# A nanobody against a reductase C-terminal domain-containing protein

The starting design is a 125-residue nanobody that lies across the strands and adjoining loops of a reductase C-terminal domain-containing protein from Alphaproteobacteria. All structures and binding outcomes here are computed, not measured.

Target: MQSSYKPYPWFWSDQFDVKLQIAGLNNGYDQTLVRKGAREGGQSVWYFKKGTLIAVDAMNDATSYLIASRLIRNKVSPSAEIVVDSNYNLKSLLN

Starting design: QVQLQESGGGLVQAGGSLRLSCAASGRTFSTRVMGWFRKAPGKEREFVAAIILPFDTTYYADSVKGRFAFSRDNAKNTVYLQMNSLKPEDTAVYYCVAAFGAKYSLRYPEAFDYWGQGTQVTVSS

Numbering is sequential along each chain, not by an antibody scheme. The binder's CDR3 hydrogen-bonds to the target's backbone through Ala102 and Leu106, CDR2 covers target Val45 and Met59, and CDR1 reaches target Asp57. Each design mutates the baseline, the best binder up to that point. Mutated residues are the binder's, and their partners are the target's.

## p.Phe55Thr, p.Leu106Ile

p.Phe55Thr removes a ring covering target Gln43, Ser44, Val45, Asp57 and Met59. p.Leu106Ile alters a residue touching Val18 and backbone-bonded to Phe16. Computationally, this design binds far less well than the baseline. No reliable placement emerges; threonine may be too small for the ring's patch.

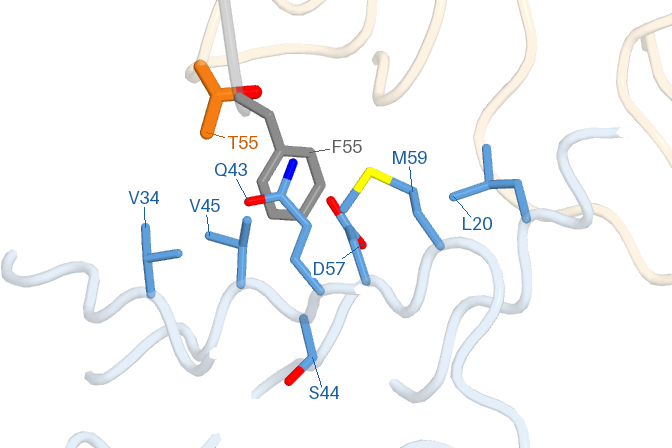
p.Phe55Thr near target Val45 and Met59, with the old side chain gray, the new orange and target residues blue. Each close-up shows one of several predicted models, with close polar atoms joined by dashes; the discussion ignores those that don't recur across predictions.

## p.Ile52Tyr, p.Tyr59Trp, p.Leu106Tyr, p.Tyr108Ala

p.Ile52Tyr enlarges a residue against target Met59, while p.Tyr59Trp and p.Leu106Tyr enlarge two at Phe16 and Val18. p.Tyr108Ala removes a ring touching Tyr8. In the model, these mutations appear to compromise binding. The placement is uncertain, and the larger rings may crowd the interface.

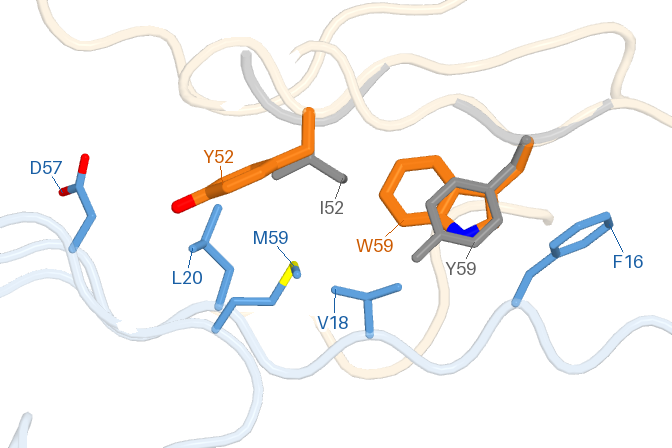
p.Ile52Tyr and p.Tyr59Trp overlaid on the baseline pose, near target Phe16, Val18 and Met59.

## p.Phe55Trp, p.Tyr59Phe, p.Leu106Ile, p.Arg107Gly

p.Phe55Trp enlarges the ring over target Val45, and p.Tyr59Phe and p.Leu106Ile alter partners of Phe16 and Val18. p.Arg107Gly removes a side chain salt-bridged to Asp14 and touching Trp12 and Phe16. According to the prediction, the binder holds the target much less well. Its position is unresolved, and no single mutation can be blamed.

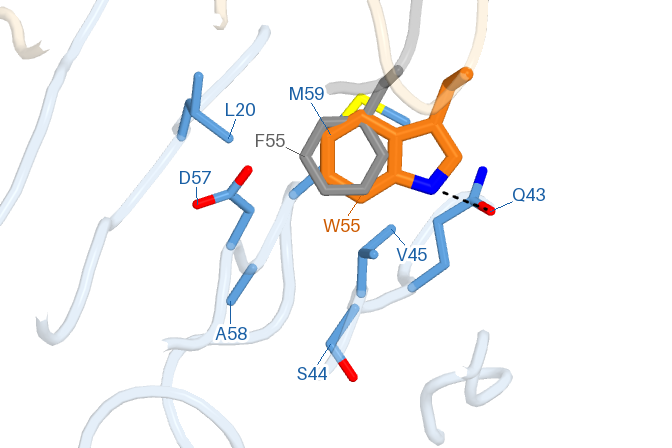
p.Phe55Trp near target Gln43, Val45 and Met59.

## p.Arg32Leu, p.Thr57Asn

p.Arg32Leu replaces a residue touching target Leu20 and Ile22 and salt-bridged to Asp57. p.Thr57Asn alters one grazing Met59. Predicted binding is far weaker than the baseline's. No dependable complex forms, plausibly because leucine cannot balance the target's negative charge.

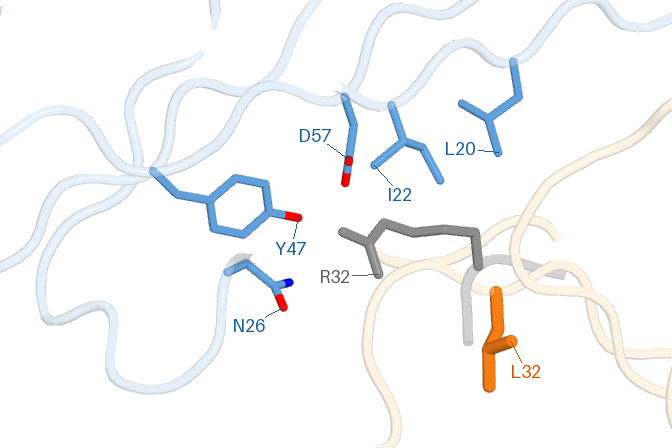
p.Arg32Leu overlaid on the baseline pose, near target Ile22 and Asp57.

## p.Phe100Ile, p.Arg107Leu

p.Phe100Ile replaces a ring brushing target Ile22, and p.Arg107Leu removes the charge paired with Asp14. The pair yields a looser predicted grip. The placement is uncertain, and losing the salt bridge is a plausible cause.

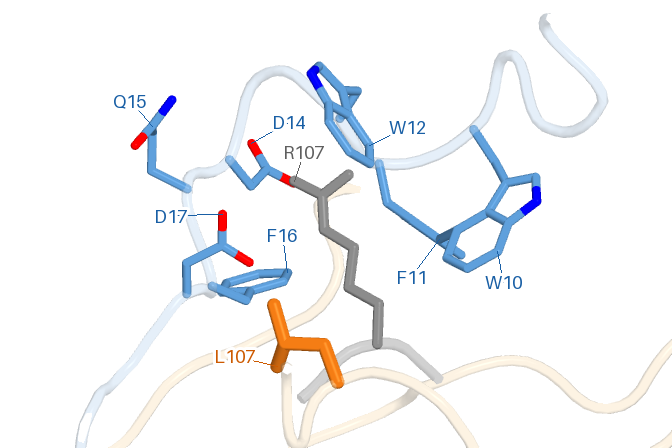
p.Arg107Leu overlaid on the baseline pose, near target Trp12, Asp14 and Phe16.

## p.Arg32Ser, p.Phe55Trp, p.Gly101Lys, p.Tyr108Phe

p.Arg32Ser shortens the partner of target Asp57, and p.Phe55Trp widens the ring over Val45. p.Gly101Lys and p.Tyr108Phe alter residues grazing Leu20 and touching Tyr8, respectively. This design is expected to be much less able to bind. It has no trustworthy placement, perhaps because the charge pair and the ring's fit change together.

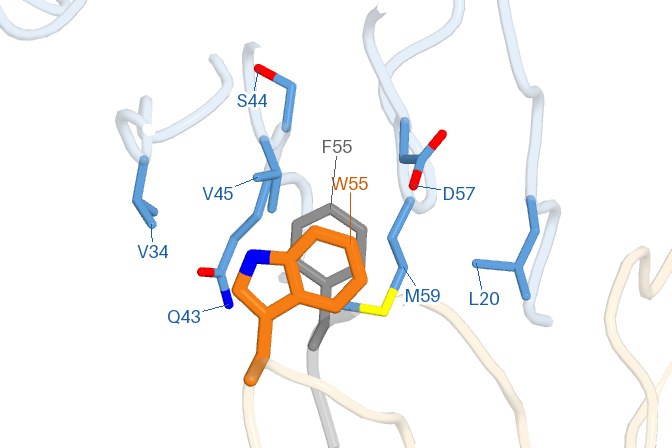
p.Phe55Trp near target Val45, Asp57 and Met59.

## p.Phe100Tyr, p.Tyr104Gly

p.Phe100Tyr and p.Tyr104Gly alter CDR3 rings that only brush target Ile22 and Val18, respectively. Computationally, this design compares favorably and becomes the baseline. Tyr100 settles against Ile22 and Gly104 forms a backbone hydrogen bond with Val18, although binder Tyr108 leaves target Tyr8. Glycine may let the loop approach the strand more closely, but its effect is not isolated.

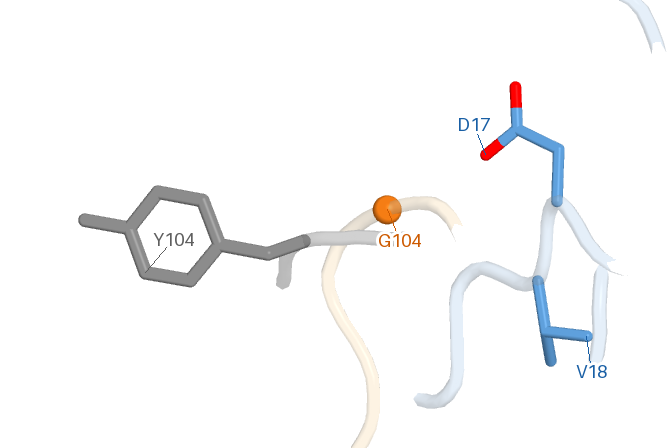
p.Tyr104Gly beside target Asp17 and Val18.

## p.Tyr59Trp, p.Tyr100Val, p.Ala102Val, p.Tyr108Phe

p.Tyr59Trp enlarges a ring against target Gln15, Phe16 and Val18, and p.Tyr100Val shrinks one against Ile22. p.Ala102Val branches a residue touching Val18 and backbone-bonded to Leu20; p.Tyr108Phe alters one without a steady partner. In the model, binding appears severely compromised. No clear placement results, and the added bulk may keep the backbones apart.

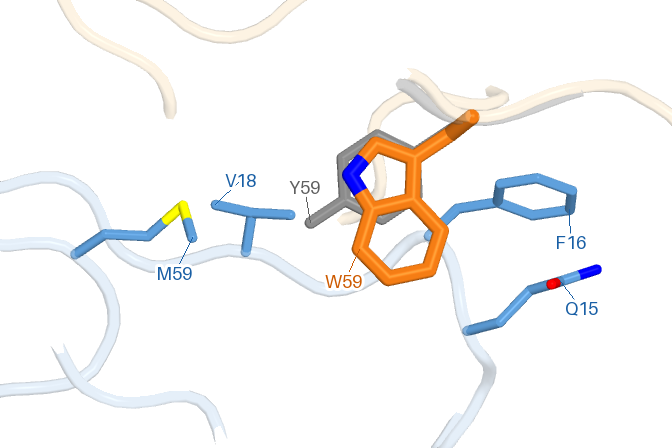
p.Tyr59Trp overlaid on the baseline pose, near target Gln15, Phe16 and Val18.

## p.Arg32Lys, p.Thr57Lys

p.Arg32Lys keeps a positive charge beside target Leu20, Ile22 and Asp57, while p.Thr57Lys replaces a residue against Met59. The prediction has this binder holding the target better, and both mutations are carried forward. Lys32 retains the salt bridge and the Ile22 contact, Lys57 has no steady partner, and binder Ile52 reaches target Leu20. The slimmer lysine at 32 may fit more easily, though either mutation could be responsible.

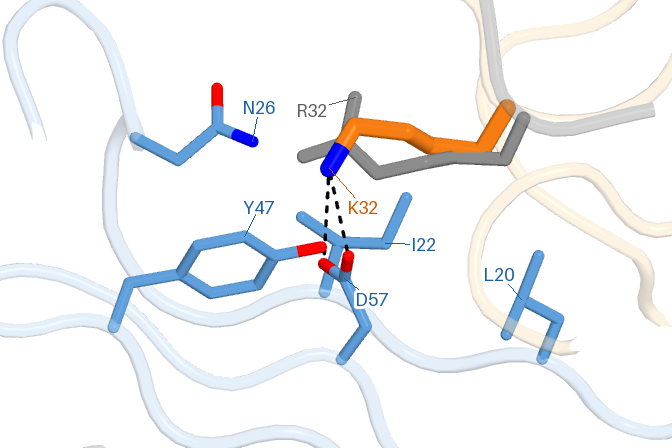
p.Arg32Lys near target Leu20, Ile22 and Asp57.

## p.Gly101Ser, p.Lys103Asp

p.Gly101Ser alters a residue grazing target Leu20 and Ile22, and p.Lys103Asp reverses the charge of one grazing Val18. Modelled binding is weaker than the baseline's. Ser101 and Asp103 hydrogen-bond to the backbones of Leu20 and Val18, respectively, while binder Ile52 loses target Leu20. These contacts do not readily explain the decline.

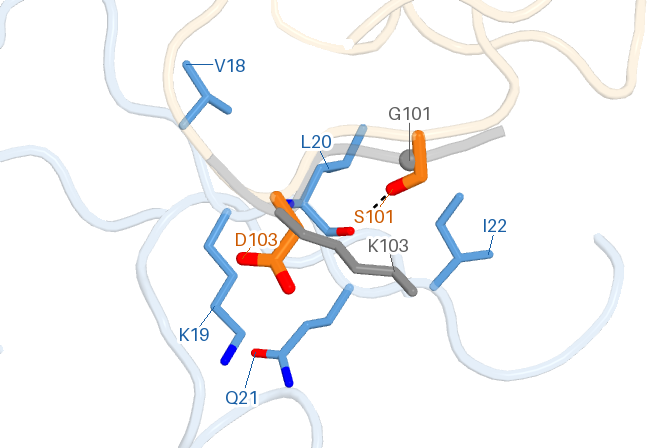
p.Lys103Asp and p.Gly101Ser along target Val18, Lys19 and Leu20.

## p.Lys32Arg, p.Tyr59Arg, p.Ala102Met, p.Leu106Met

p.Lys32Arg alters the partner of target Asp57, and p.Tyr59Arg replaces a ring against Phe16 and Val18. p.Ala102Met and p.Leu106Met lengthen residues backbone-bonded to Leu20 and Phe16, respectively. The result is a much looser predicted grip. The binder shifts: Arg32 still pairs with Asp57, but positions 102, 104 and 106 lose their backbone bonds. The methionines may push CDR3 off the strand.

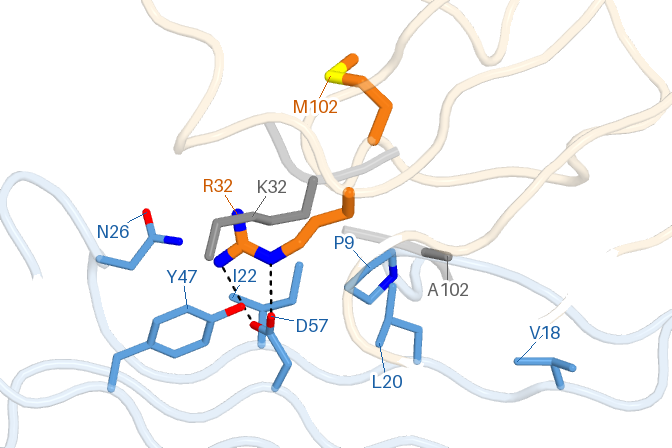
p.Lys32Arg and p.Ala102Met near target Val18, Leu20 and Asp57.

## p.Lys32Arg, p.Phe55Tyr

p.Lys32Arg changes the residue at target Ile22 and Asp57, and p.Phe55Tyr adds a hydroxyl to the ring over Val45. This design is expected to be far less able to bind. Arg32 keeps the salt bridge, but Tyr55 retains only Val45 and Met59, and binder Tyr100 leaves target Ile22. Since earlier baselines accommodate arginine, a poorly fitting hydroxyl is the likelier cause.

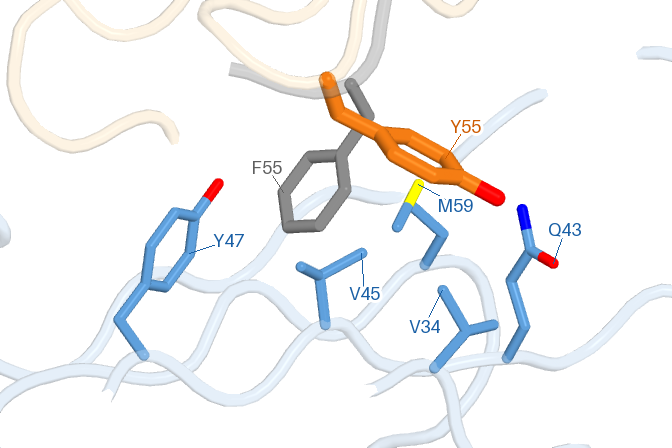
p.Phe55Tyr near target Val45 and Met59, with the old binder overlaid on the new pose.

## p.Phe55Asn, p.Gly101Gln, p.Ala102Gly, p.Gly104Glu

p.Phe55Asn makes the residue over target Val45 polar, and p.Gly101Gln enlarges one grazing Leu20 and Ile22. p.Ala102Gly and p.Gly104Glu alter the backbone partners of Leu20 and Val18. Computationally, this design compares very unfavorably with the baseline. Its placement is unresolved, possibly because both CDR2 and CDR3 lose their fit.

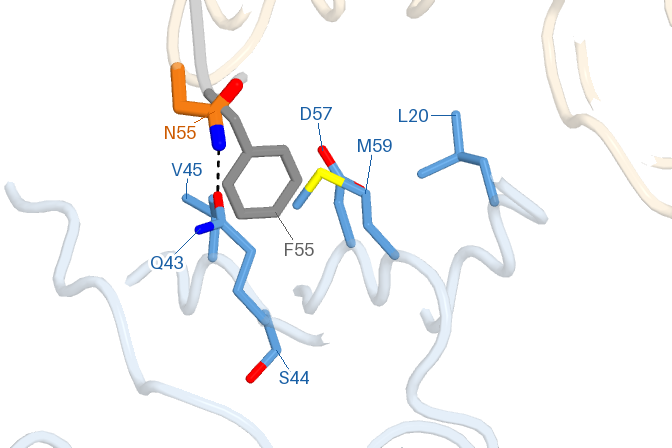
p.Phe55Asn near target Gln43, Val45 and Met59.

## p.Lys32His, p.Tyr59Ile, p.Ser105Ala, p.Leu106Pro

p.Lys32His replaces the charge facing target Asp57, and p.Tyr59Ile the ring against Phe16 and Val18. p.Ser105Ala and p.Leu106Pro alter residues hydrogen-bonded to Asp14 and Phe16, respectively. In the model, binding appears greatly weakened. The binder moves, His32 forms a hydrogen bond in place of the salt bridge, and Pro106 meets Trp10 and Trp12. Proline lacks a backbone NH, which may disrupt pairing with Phe16.

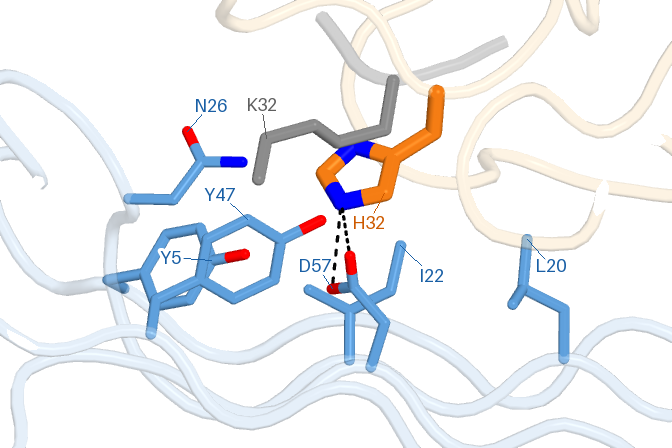
p.Lys32His near target Ile22 and Asp57.

## p.Lys32His, p.Phe55Ile, p.Tyr100Ile, p.Ser105Arg

p.Lys32His and p.Ser105Arg alter the partners of target Asp57 and Asp14. p.Phe55Ile and p.Tyr100Ile remove rings against Val45 and Ile22. According to the prediction, the binder holds the target far less well. In a shifted pose, Arg105 pairs with Asp17, but His32 makes no salt bridge and Ile55 touches only Val34 and Val45. The new charge pair apparently cannot offset these losses.

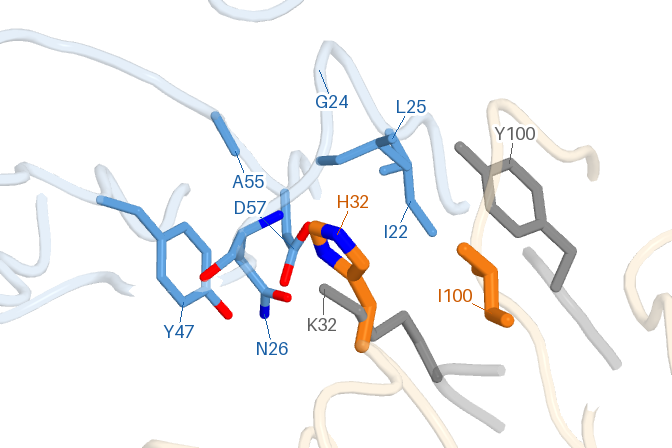
p.Lys32His and p.Tyr100Ile near target Ile22, Asn26 and Asp57.

## p.Val33Ile, p.Gly101Ser, p.Lys103Asp, p.Glu110Ser

p.Val33Ile and p.Gly101Ser enlarge residues grazing target Leu20, and p.Lys103Asp alters one grazing Val18. p.Glu110Ser changes a residue without a steady partner. Predicted binding is stronger, and this design becomes the baseline. Ile33 rests against Leu20, Asp103 salt-bridges to Lys19, and binder Ser105 gains a backbone bond to target Asp17. Because the mutations at 101 and 103 fare worse on their own, the gain depends on p.Val33Ile, p.Glu110Ser or both, perhaps through fuller coverage of Leu20.

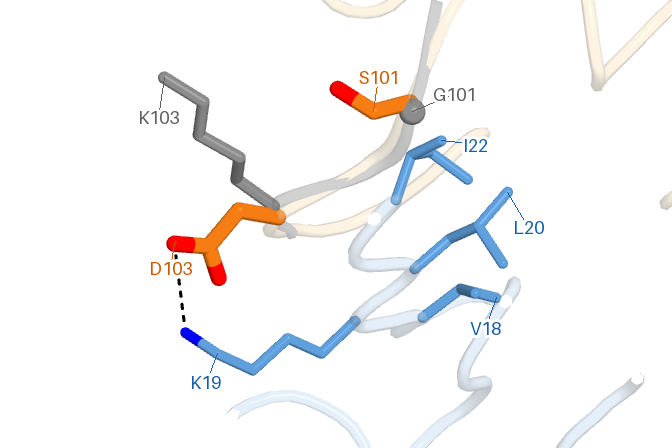
p.Lys103Asp and p.Gly101Ser near target Val18, Lys19 and Leu20.

## p.Thr31Ile, p.Met34Val, p.Asp56Gly, p.Tyr100Leu

p.Thr31Ile, p.Met34Val and p.Asp56Gly alter residues with no lasting target contact, while p.Tyr100Leu replaces the ring against target Ile22. They yield a firmer predicted grip, and all are carried forward. Leu100 only brushes Ile22 and the others still lack partners, so contacts do not explain the gain.

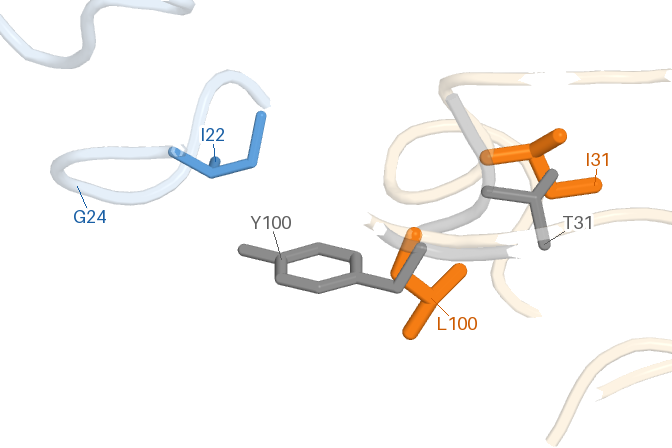
p.Tyr100Leu and p.Thr31Ile, shown with target Ile22 and Gly24.

## p.Phe55Tyr, p.Ser101Ala, p.Gly104Trp, p.Leu106Met

p.Phe55Tyr modifies the ring over target Val45, and p.Ser101Ala trims a residue grazing Leu20 and Ile22. p.Gly104Trp and p.Leu106Met alter the backbone partners of Val18 and Phe16. This design is expected to be much less able to bind. No reliable complex emerges; tryptophan may obstruct the strand, and tyrosine may again fit poorly.

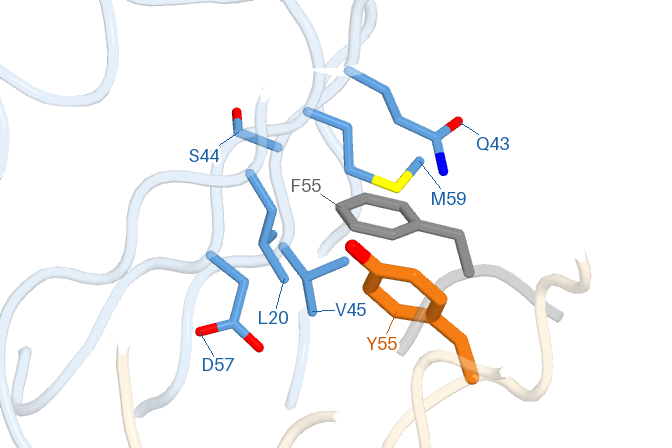
p.Phe55Tyr near target Val45, Asp57 and Met59.

## p.Ala102Asn, p.Asp103Lys

p.Ala102Asn enlarges the residue touching target Val18 and backbone-bonded to Leu20, and p.Asp103Lys reverses the charge against Lys19. Computationally, binding falls far below the baseline's. Asn102 bonds to the Val18 backbone instead, Lys103 has no steady partner, and binder Arg107 loses its salt bridge to target Asp14. Asparagine may dislodge the loop, with repulsion from Lys19 possibly contributing.

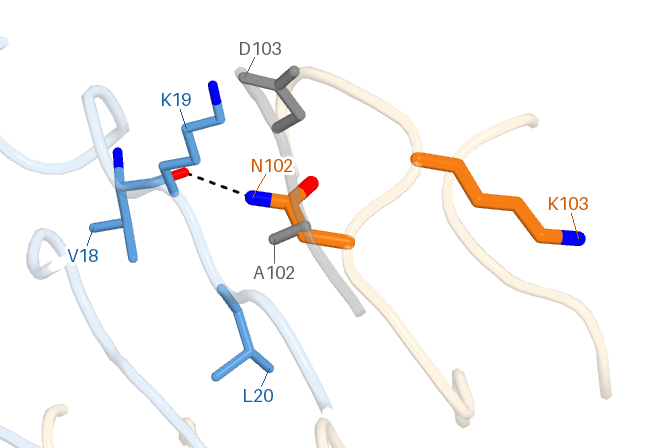
p.Ala102Asn and p.Asp103Lys along target Val18, Lys19 and Leu20.

## The resulting design

The best design is the baseline established by p.Thr31Ile, p.Met34Val, p.Asp56Gly and p.Tyr100Leu. It also retains p.Arg32Lys, p.Val33Ile, p.Thr57Lys, p.Gly101Ser, p.Lys103Asp, p.Tyr104Gly and p.Glu110Ser. Its interface is confidently modelled, and its predicted binding far exceeds the starting design's.

Final design: QVQLQESGGGLVQAGGSLRLSCAASGRTFSIKIVGWFRKAPGKEREFVAAIILPFGKTYYADSVKGRFAFSRDNAKNTVYLQMNSLKPEDTAVYYCVAALSADGSLRYPSAFDYWGQGTQVTVSS

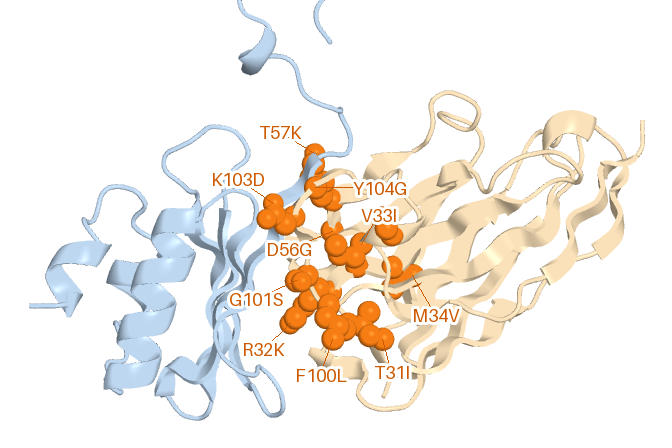
The final complex, with the target pale blue, the binder pale orange and side chains that differ from the start as orange spheres.

## What the predictions favor

The predictions favor a CDR3 whose backbone pairs with target Phe16 through Leu20, using small residues at binder positions 102 and 104 and leucine at 106. Binder Phe55 covers the patch around target Val45 and Met59, and every design replacing it fares far worse. Binder Tyr59 covers target Phe16 and Val18, and binder Ile33 covers target Leu20.

The favored charges are binder Lys32 facing target Asp57 and binder Arg107 facing target Asp14, with binder Asp103 beside target Lys19 in a suitable background. The predictions disfavor neutralizing positions 32 or 107, replacing Phe55, Tyr59 or Leu106, and adding bulk at 102 or 104. Because mutations always come in groups, these preferences remain inferences.